Target, the C-terminal domain of a PC4-like transcriptional coactivator protein from Bacillota: MADFSFEIVEHLGVLGSPNNGWTKELNRVSYNGAPAKFDIRGWNEDHSRMTKGITLSIDEFNALRELIK

Starting binder, a nanobody numbered sequentially along its chain: QVQLVESGGGLVQPGGSLRLSCAASGFKDSPGTMGWFRQDPGKEREFVAALLVVLDRTAYADSVKGRFTISRDNAKNTLYLQMNNPKPEDTAVYYCARAKSFLDLIRGTNIDYWGQGTQVTVSS

The site centres on target strand residues, including Glu10, His11, Leu12, Arg28 and Phe38, with a loop and helical residues alongside. Initially, the binder's CDR1 hydrogen-bonds to Glu10 and Arg28, CDR2 covers Leu12 and Phe38, and CDR3 meets His11. All structures and effects described here come from computational predictions of the interface, not from measurements. Each mutant is compared with the parent sequence, the best design up to that point.

Q: What does F102L do in the binder's CDR3?

A: Predicted affinity is higher, and this mutant becomes the parent sequence. Neither Phe102 nor Leu102 contacts the target steadily, and binder Pro31 loses its backbone hydrogen bond to target Arg28, so the contacts do not explain the gain.

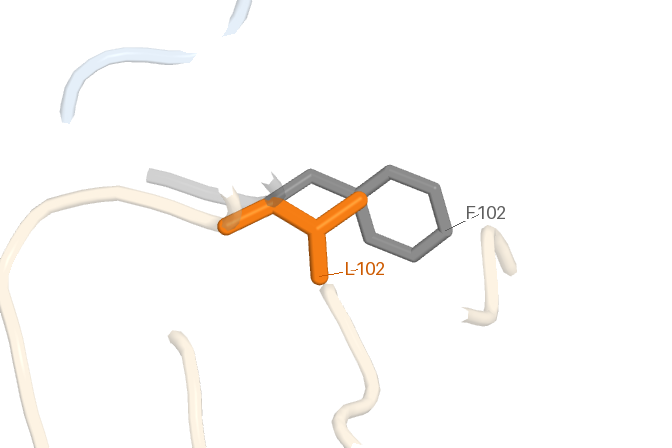
F102L, with the old side chain gray and the new one orange; target residues, blue in these close-ups, are too distant to appear. Here and below, any dashes link polar atoms that lie close in one sampled model; a bond that most other predictions lack is treated as absent in the text.

Q: How does D29P in CDR1 fare?

A: It ranks far lower. Binder Asp29 forms a salt bridge with target Arg28, whereas the mutant has no reliable placement. Proline removes the charge and restricts the backbone, and either change could unsettle the loop.

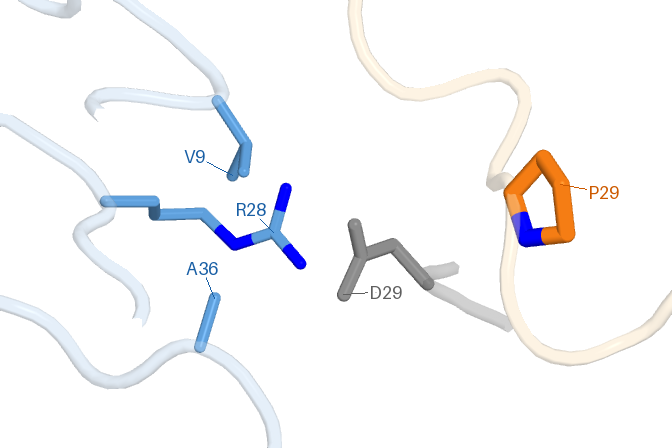
D29P overlaid on the parent's pose, with target Val9, Arg28 and Ala36.

Q: What follows from S30R, also in CDR1?

A: Binding is much less likely, by the model. Binder Ser30 only brushes target Arg28, and with arginine no convincing complex emerges. A long, positive side chain beside another arginine plausibly brings crowding and repulsion.

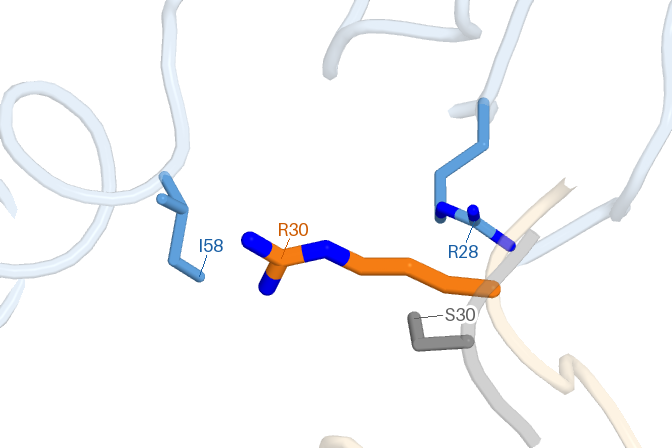
S30R overlaid on the parent's pose, with target Arg28 and Ile58.

Q: What is the effect of T33V in CDR1?

A: Predicted affinity is far lower. Binder Thr33 hydrogen-bonds to target Glu10 through both backbone and side chain, while the mutant's position is uncertain. Valine has a similar shape but no hydroxyl, suggesting that this group is an important partner for the carboxylate.

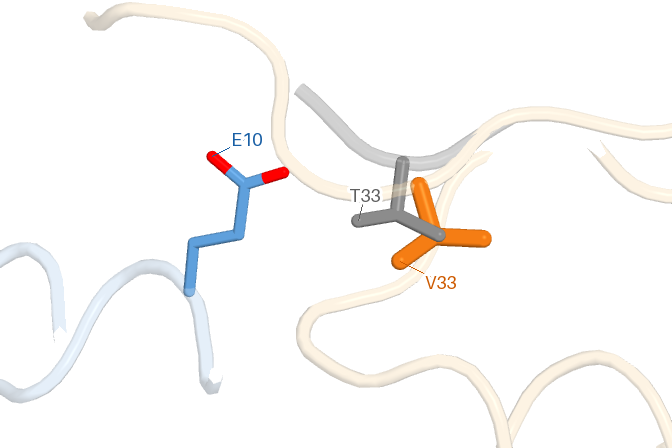
T33V overlaid on the parent's pose, with target Glu10.

Q: How does S101N in CDR3 compare?

A: It ranks lower. Serine and asparagine both just graze target His11, so the larger amide adds no contact and may be harder to accommodate.

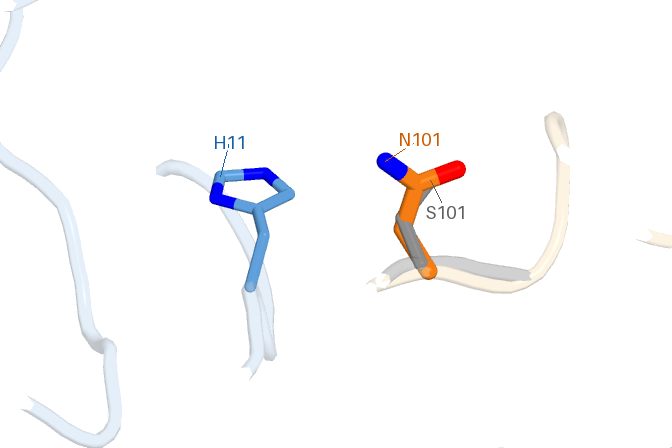
S101N beside target His11.

Q: What happens with L55V in CDR2?

A: The mutation is expected to hurt. Binder Leu55 rests against target Leu12, but the model cannot place the mutant with confidence. Valine may be too short to maintain that hydrophobic contact.

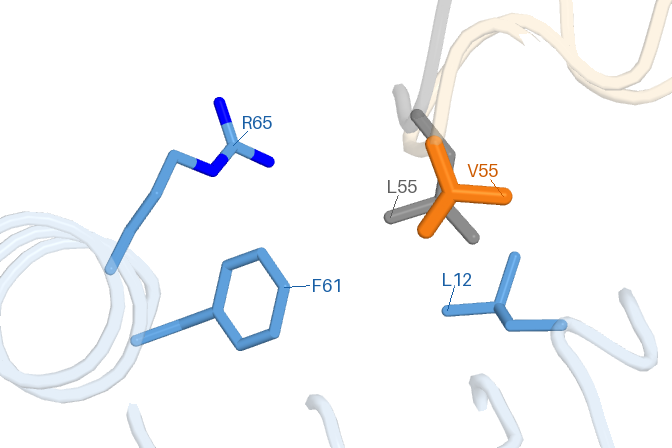
L55V with target Leu12, Phe61 and Arg65.

Q: What about L52V, also in CDR2?

A: Predicted affinity is essentially unchanged, and the parent sequence stays. Binder Leu52 lies against target Leu12, while valine only skims Leu12 and Glu10. Close packing seems less important here than at position 55.

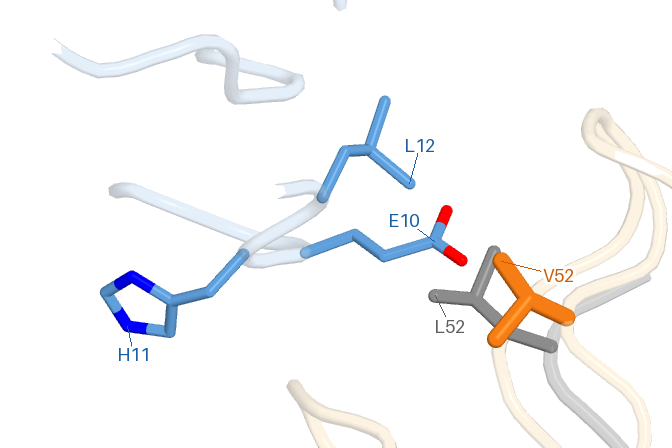
L52V with target Glu10, His11 and Leu12.

Q: Where does V54T in CDR2 rank?

A: About level with the parent sequence, which is retained. Like valine, threonine contacts target Leu12 and Phe38 and makes a backbone hydrogen bond to Arg65. It also reaches Phe61, without evident benefit, and its hydroxyl appears to be tolerated.

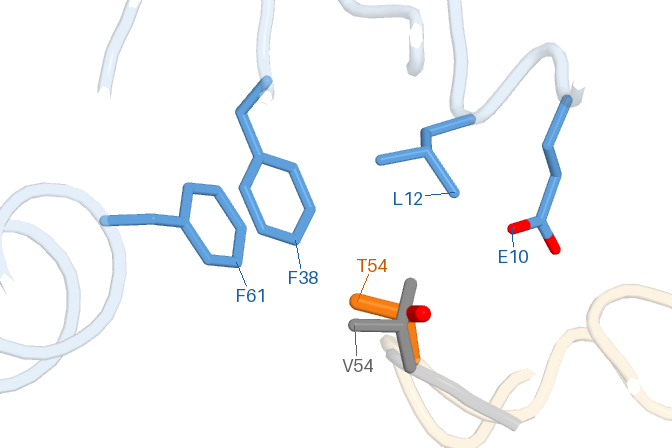
V54T with target Glu10, Leu12, Phe38 and Phe61.

Q: What does S101T do in CDR3?

A: It ranks far lower. Serine's light contact with target His11 gives way to an uncertain binding arrangement. Threonine keeps the hydroxyl, so its extra methyl, branching close to the backbone, is the likely difficulty.

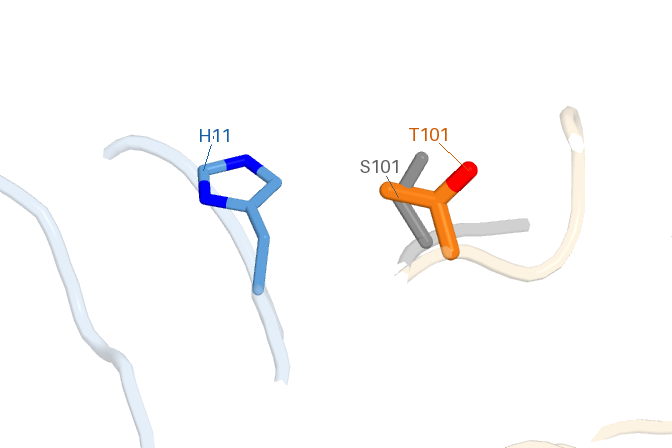
S101T beside target His11.

Q: And S101H at the same position?

A: This mutant is less likely to bind, by the model. Histidine makes fuller contact with target His11 than serine does, yet the ring's bulk may cost more than that contact returns.

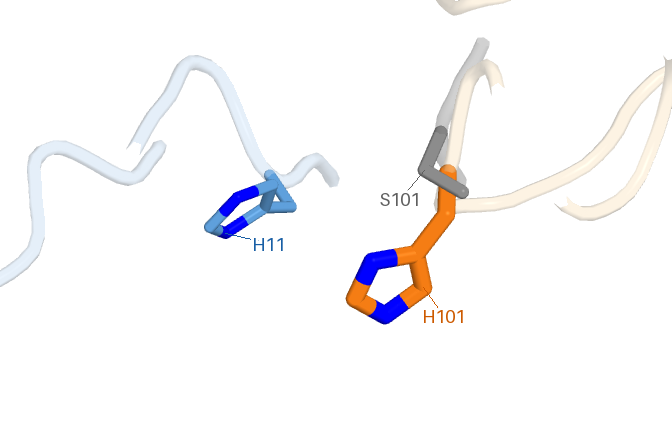
S101H with target His11.

Q: How does K100S in CDR3 turn out?

A: Predicted affinity is lower. Binder Lys100 forms a backbone-to-backbone hydrogen bond with target His11, and the mutant has no dependable pose. Serine could make the same bond, so the lysine side chain may help indirectly, perhaps by supporting the loop or complementing nearby acidic residues.

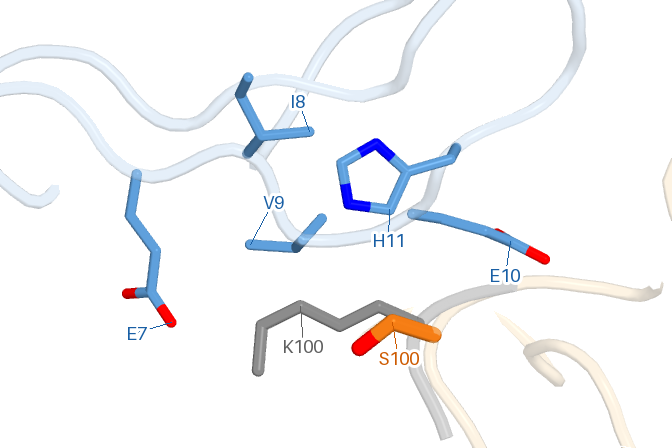
K100S with target Glu7, Ile8, Val9, Glu10 and His11.

Q: What comes of V54S in CDR2?

A: It ranks higher and becomes the parent sequence, keeping Leu102. Serine retains valine's contact with target Phe38 and backbone bond to Arg65, but loses Leu12. Meanwhile, binder Lys28 gains a hydrogen bond to the backbone of target Gly33, and binder Asp29 settles against target Pro35 and Ala36. The benefit may therefore come from a shift in how the nanobody sits.

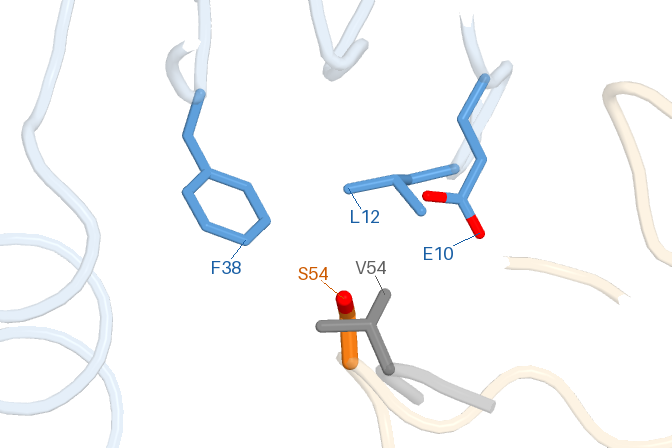
V54S with target Glu10, Leu12 and Phe38.

Q: How does S101D in CDR3 affect this parent sequence?

A: It is expected to hurt greatly. Aspartate lies against target His11, as serine now does. Elsewhere, binder Asp29 regains its salt bridge to target Arg28, and binder Ser54 gains contacts with Glu10 and Leu12, but CDR1 loses its Gly33 and Pro35 contacts and a backbone bond to Arg28. Extra bulk may again be responsible, possibly compounded by the negative charge.

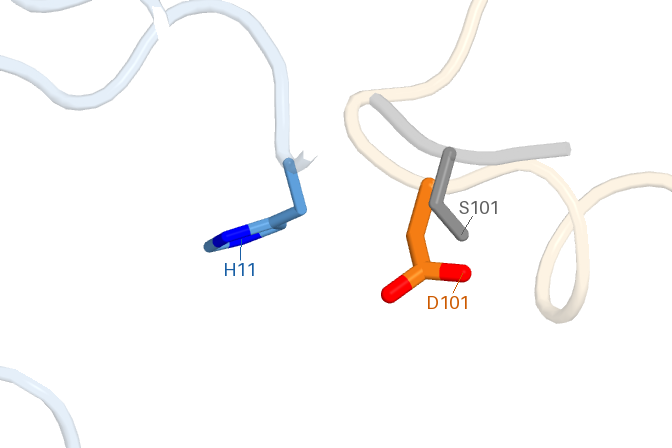
S101D beside target His11.

Q: What does L52V do alongside binder Ser54?

A: The ranking hardly moves, so leucine stays. Firm contact with target Leu12 again becomes a light touch on Leu12 and Glu10. CDR1 trades contacts with target Gly33, Pro35 and Ala36 for the salt bridge to Arg28, suggesting that it has comparable alternative arrangements.

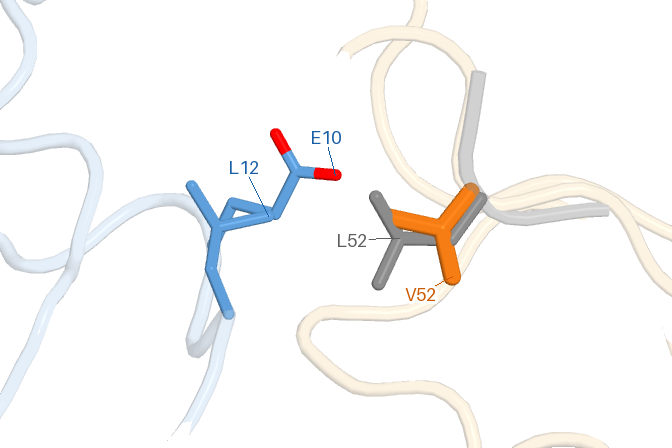
L52V with target Glu10 and Leu12.

Q: What is the result of L103V in CDR3?

A: Predicted affinity stays about the same, and the mutation is not kept. Neither side chain has a lasting target contact. Binder Lys28 loses its bond to target Gly33 at no apparent cost.

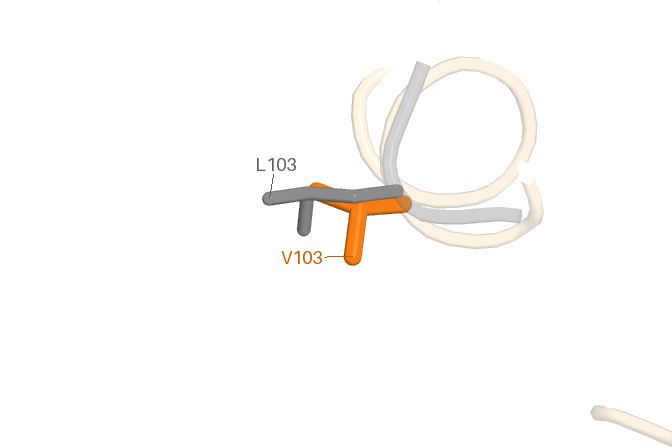
L103V, with no target residue near enough to draw.

Q: How does R57K in CDR2 perform?

A: It is expected to be neutral, leaving the parent sequence in place. Both residues are positive, and neither engages the target steadily. CDR1 loses contacts with target Gly33, Pro35 and Arg28, so these particular interactions appear dispensable.

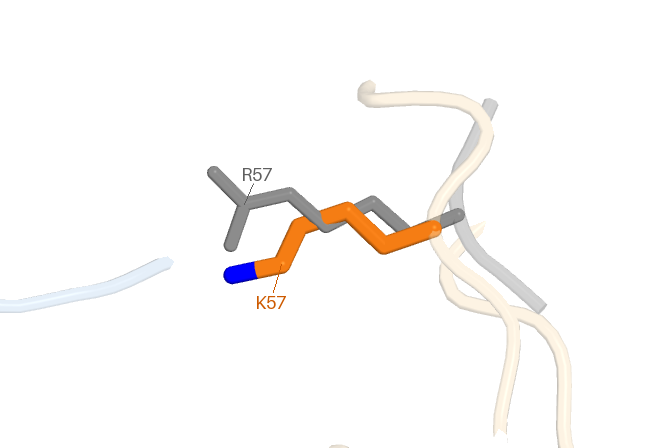
R57K, with no target residue within drawing range.

Q: What does S101N do with binder Ser54 present?

A: It ranks far lower. Asparagine preserves serine's contact with target His11. Binder Pro31 gains a backbone bond to target Arg28 and binder Ser54 reaches Leu12, while binder Asp29 leaves Pro35. These exchanges do not explain the drop, but every replacement tried at 101 is larger than serine, which suggests limited room.

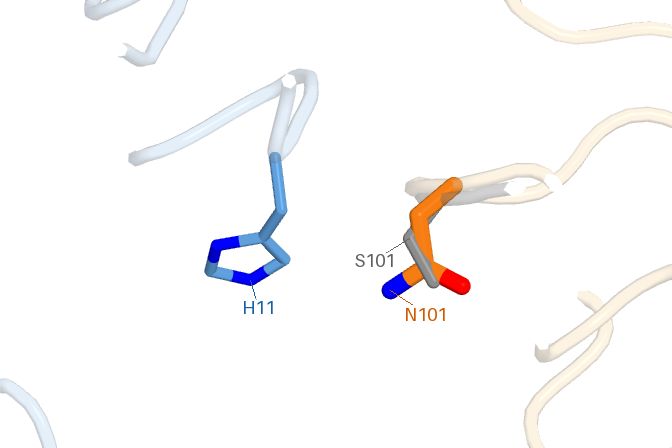
S101N next to target His11.

Q: What is the effect of S54W in CDR2?

A: Predicted affinity is far higher, and this mutant becomes the parent sequence. Tryptophan keeps serine's contact with target Phe38 and backbone bond to Arg65, adds packing against Leu12, Arg28 and Ile58, and hydrogen-bonds to Glu10. Its broad ring and NH donor seem well matched to a hydrophobic patch with an acidic edge. Since serine also outranks valine, size alone cannot explain this position.

Elsewhere, binder Lys28 gains hydrogen bonds to target Ser30 and the Ala34 backbone, and the backbone of binder Gly32 bonds to Glu10. An unfavorable close approach between binder Arg98 and target Arg28 also disappears.

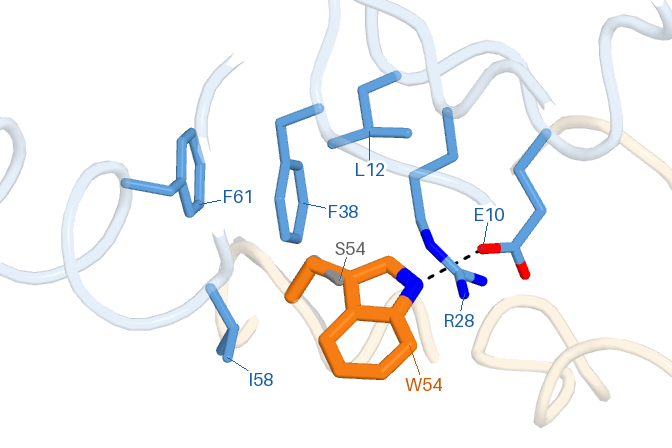
S54W with target Glu10, Leu12, Arg28, Phe38, Ile58 and Phe61.

The best design overall carries V54W/F102L relative to the start, ranks far above it, and has a confidently predicted interface.

Final sequence: QVQLVESGGGLVQPGGSLRLSCAASGFKDSPGTMGWFRQDPGKEREFVAALLVWLDRTAYADSVKGRFTISRDNAKNTLYLQMNNPKPEDTAVYYCARAKSLLDLIRGTNIDYWGQGTQVTVSS

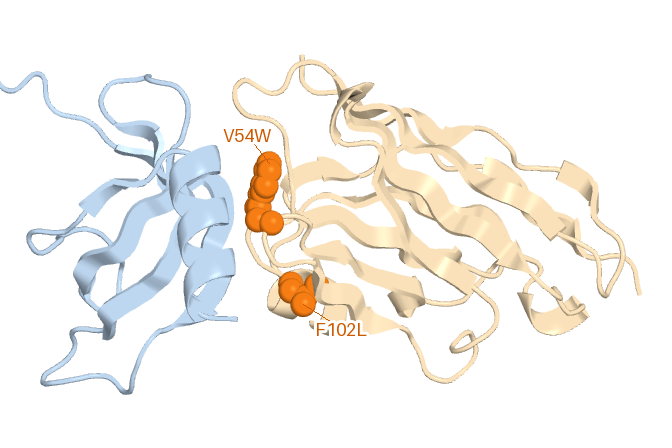
The final complex, with the target pale blue, the binder pale orange and the side chains that differ from the start as orange spheres.

For this target, the predictions favor a binder that covers the hydrophobic patch around Leu12 and Phe38 while supplying hydrogen bonds to Glu10. Binder Trp54 does both, and binder Leu55 extends the cover over target Leu12 and Phe61. Target Glu10 also receives bonds from binder Thr33 and the Gly32 backbone, plus a salt bridge from binder Arg98. At the edges, binder Asp56 pairs with target Arg65, and binder Lys28 and Asp29 hold the loop spanning target Ala34 to Ala36.

Beside target His11, the model prefers lysine at binder position 100 and a small serine at 101. Leucine is favored over phenylalanine at 102 for unclear reasons, while binder positions 52, 57 and 103 tolerate the conservative changes tried. The predictions disfavor proline at 29, arginine at 30, loss of the hydroxyl at 33, shorter side chains at 55 or 100, and added bulk at 101.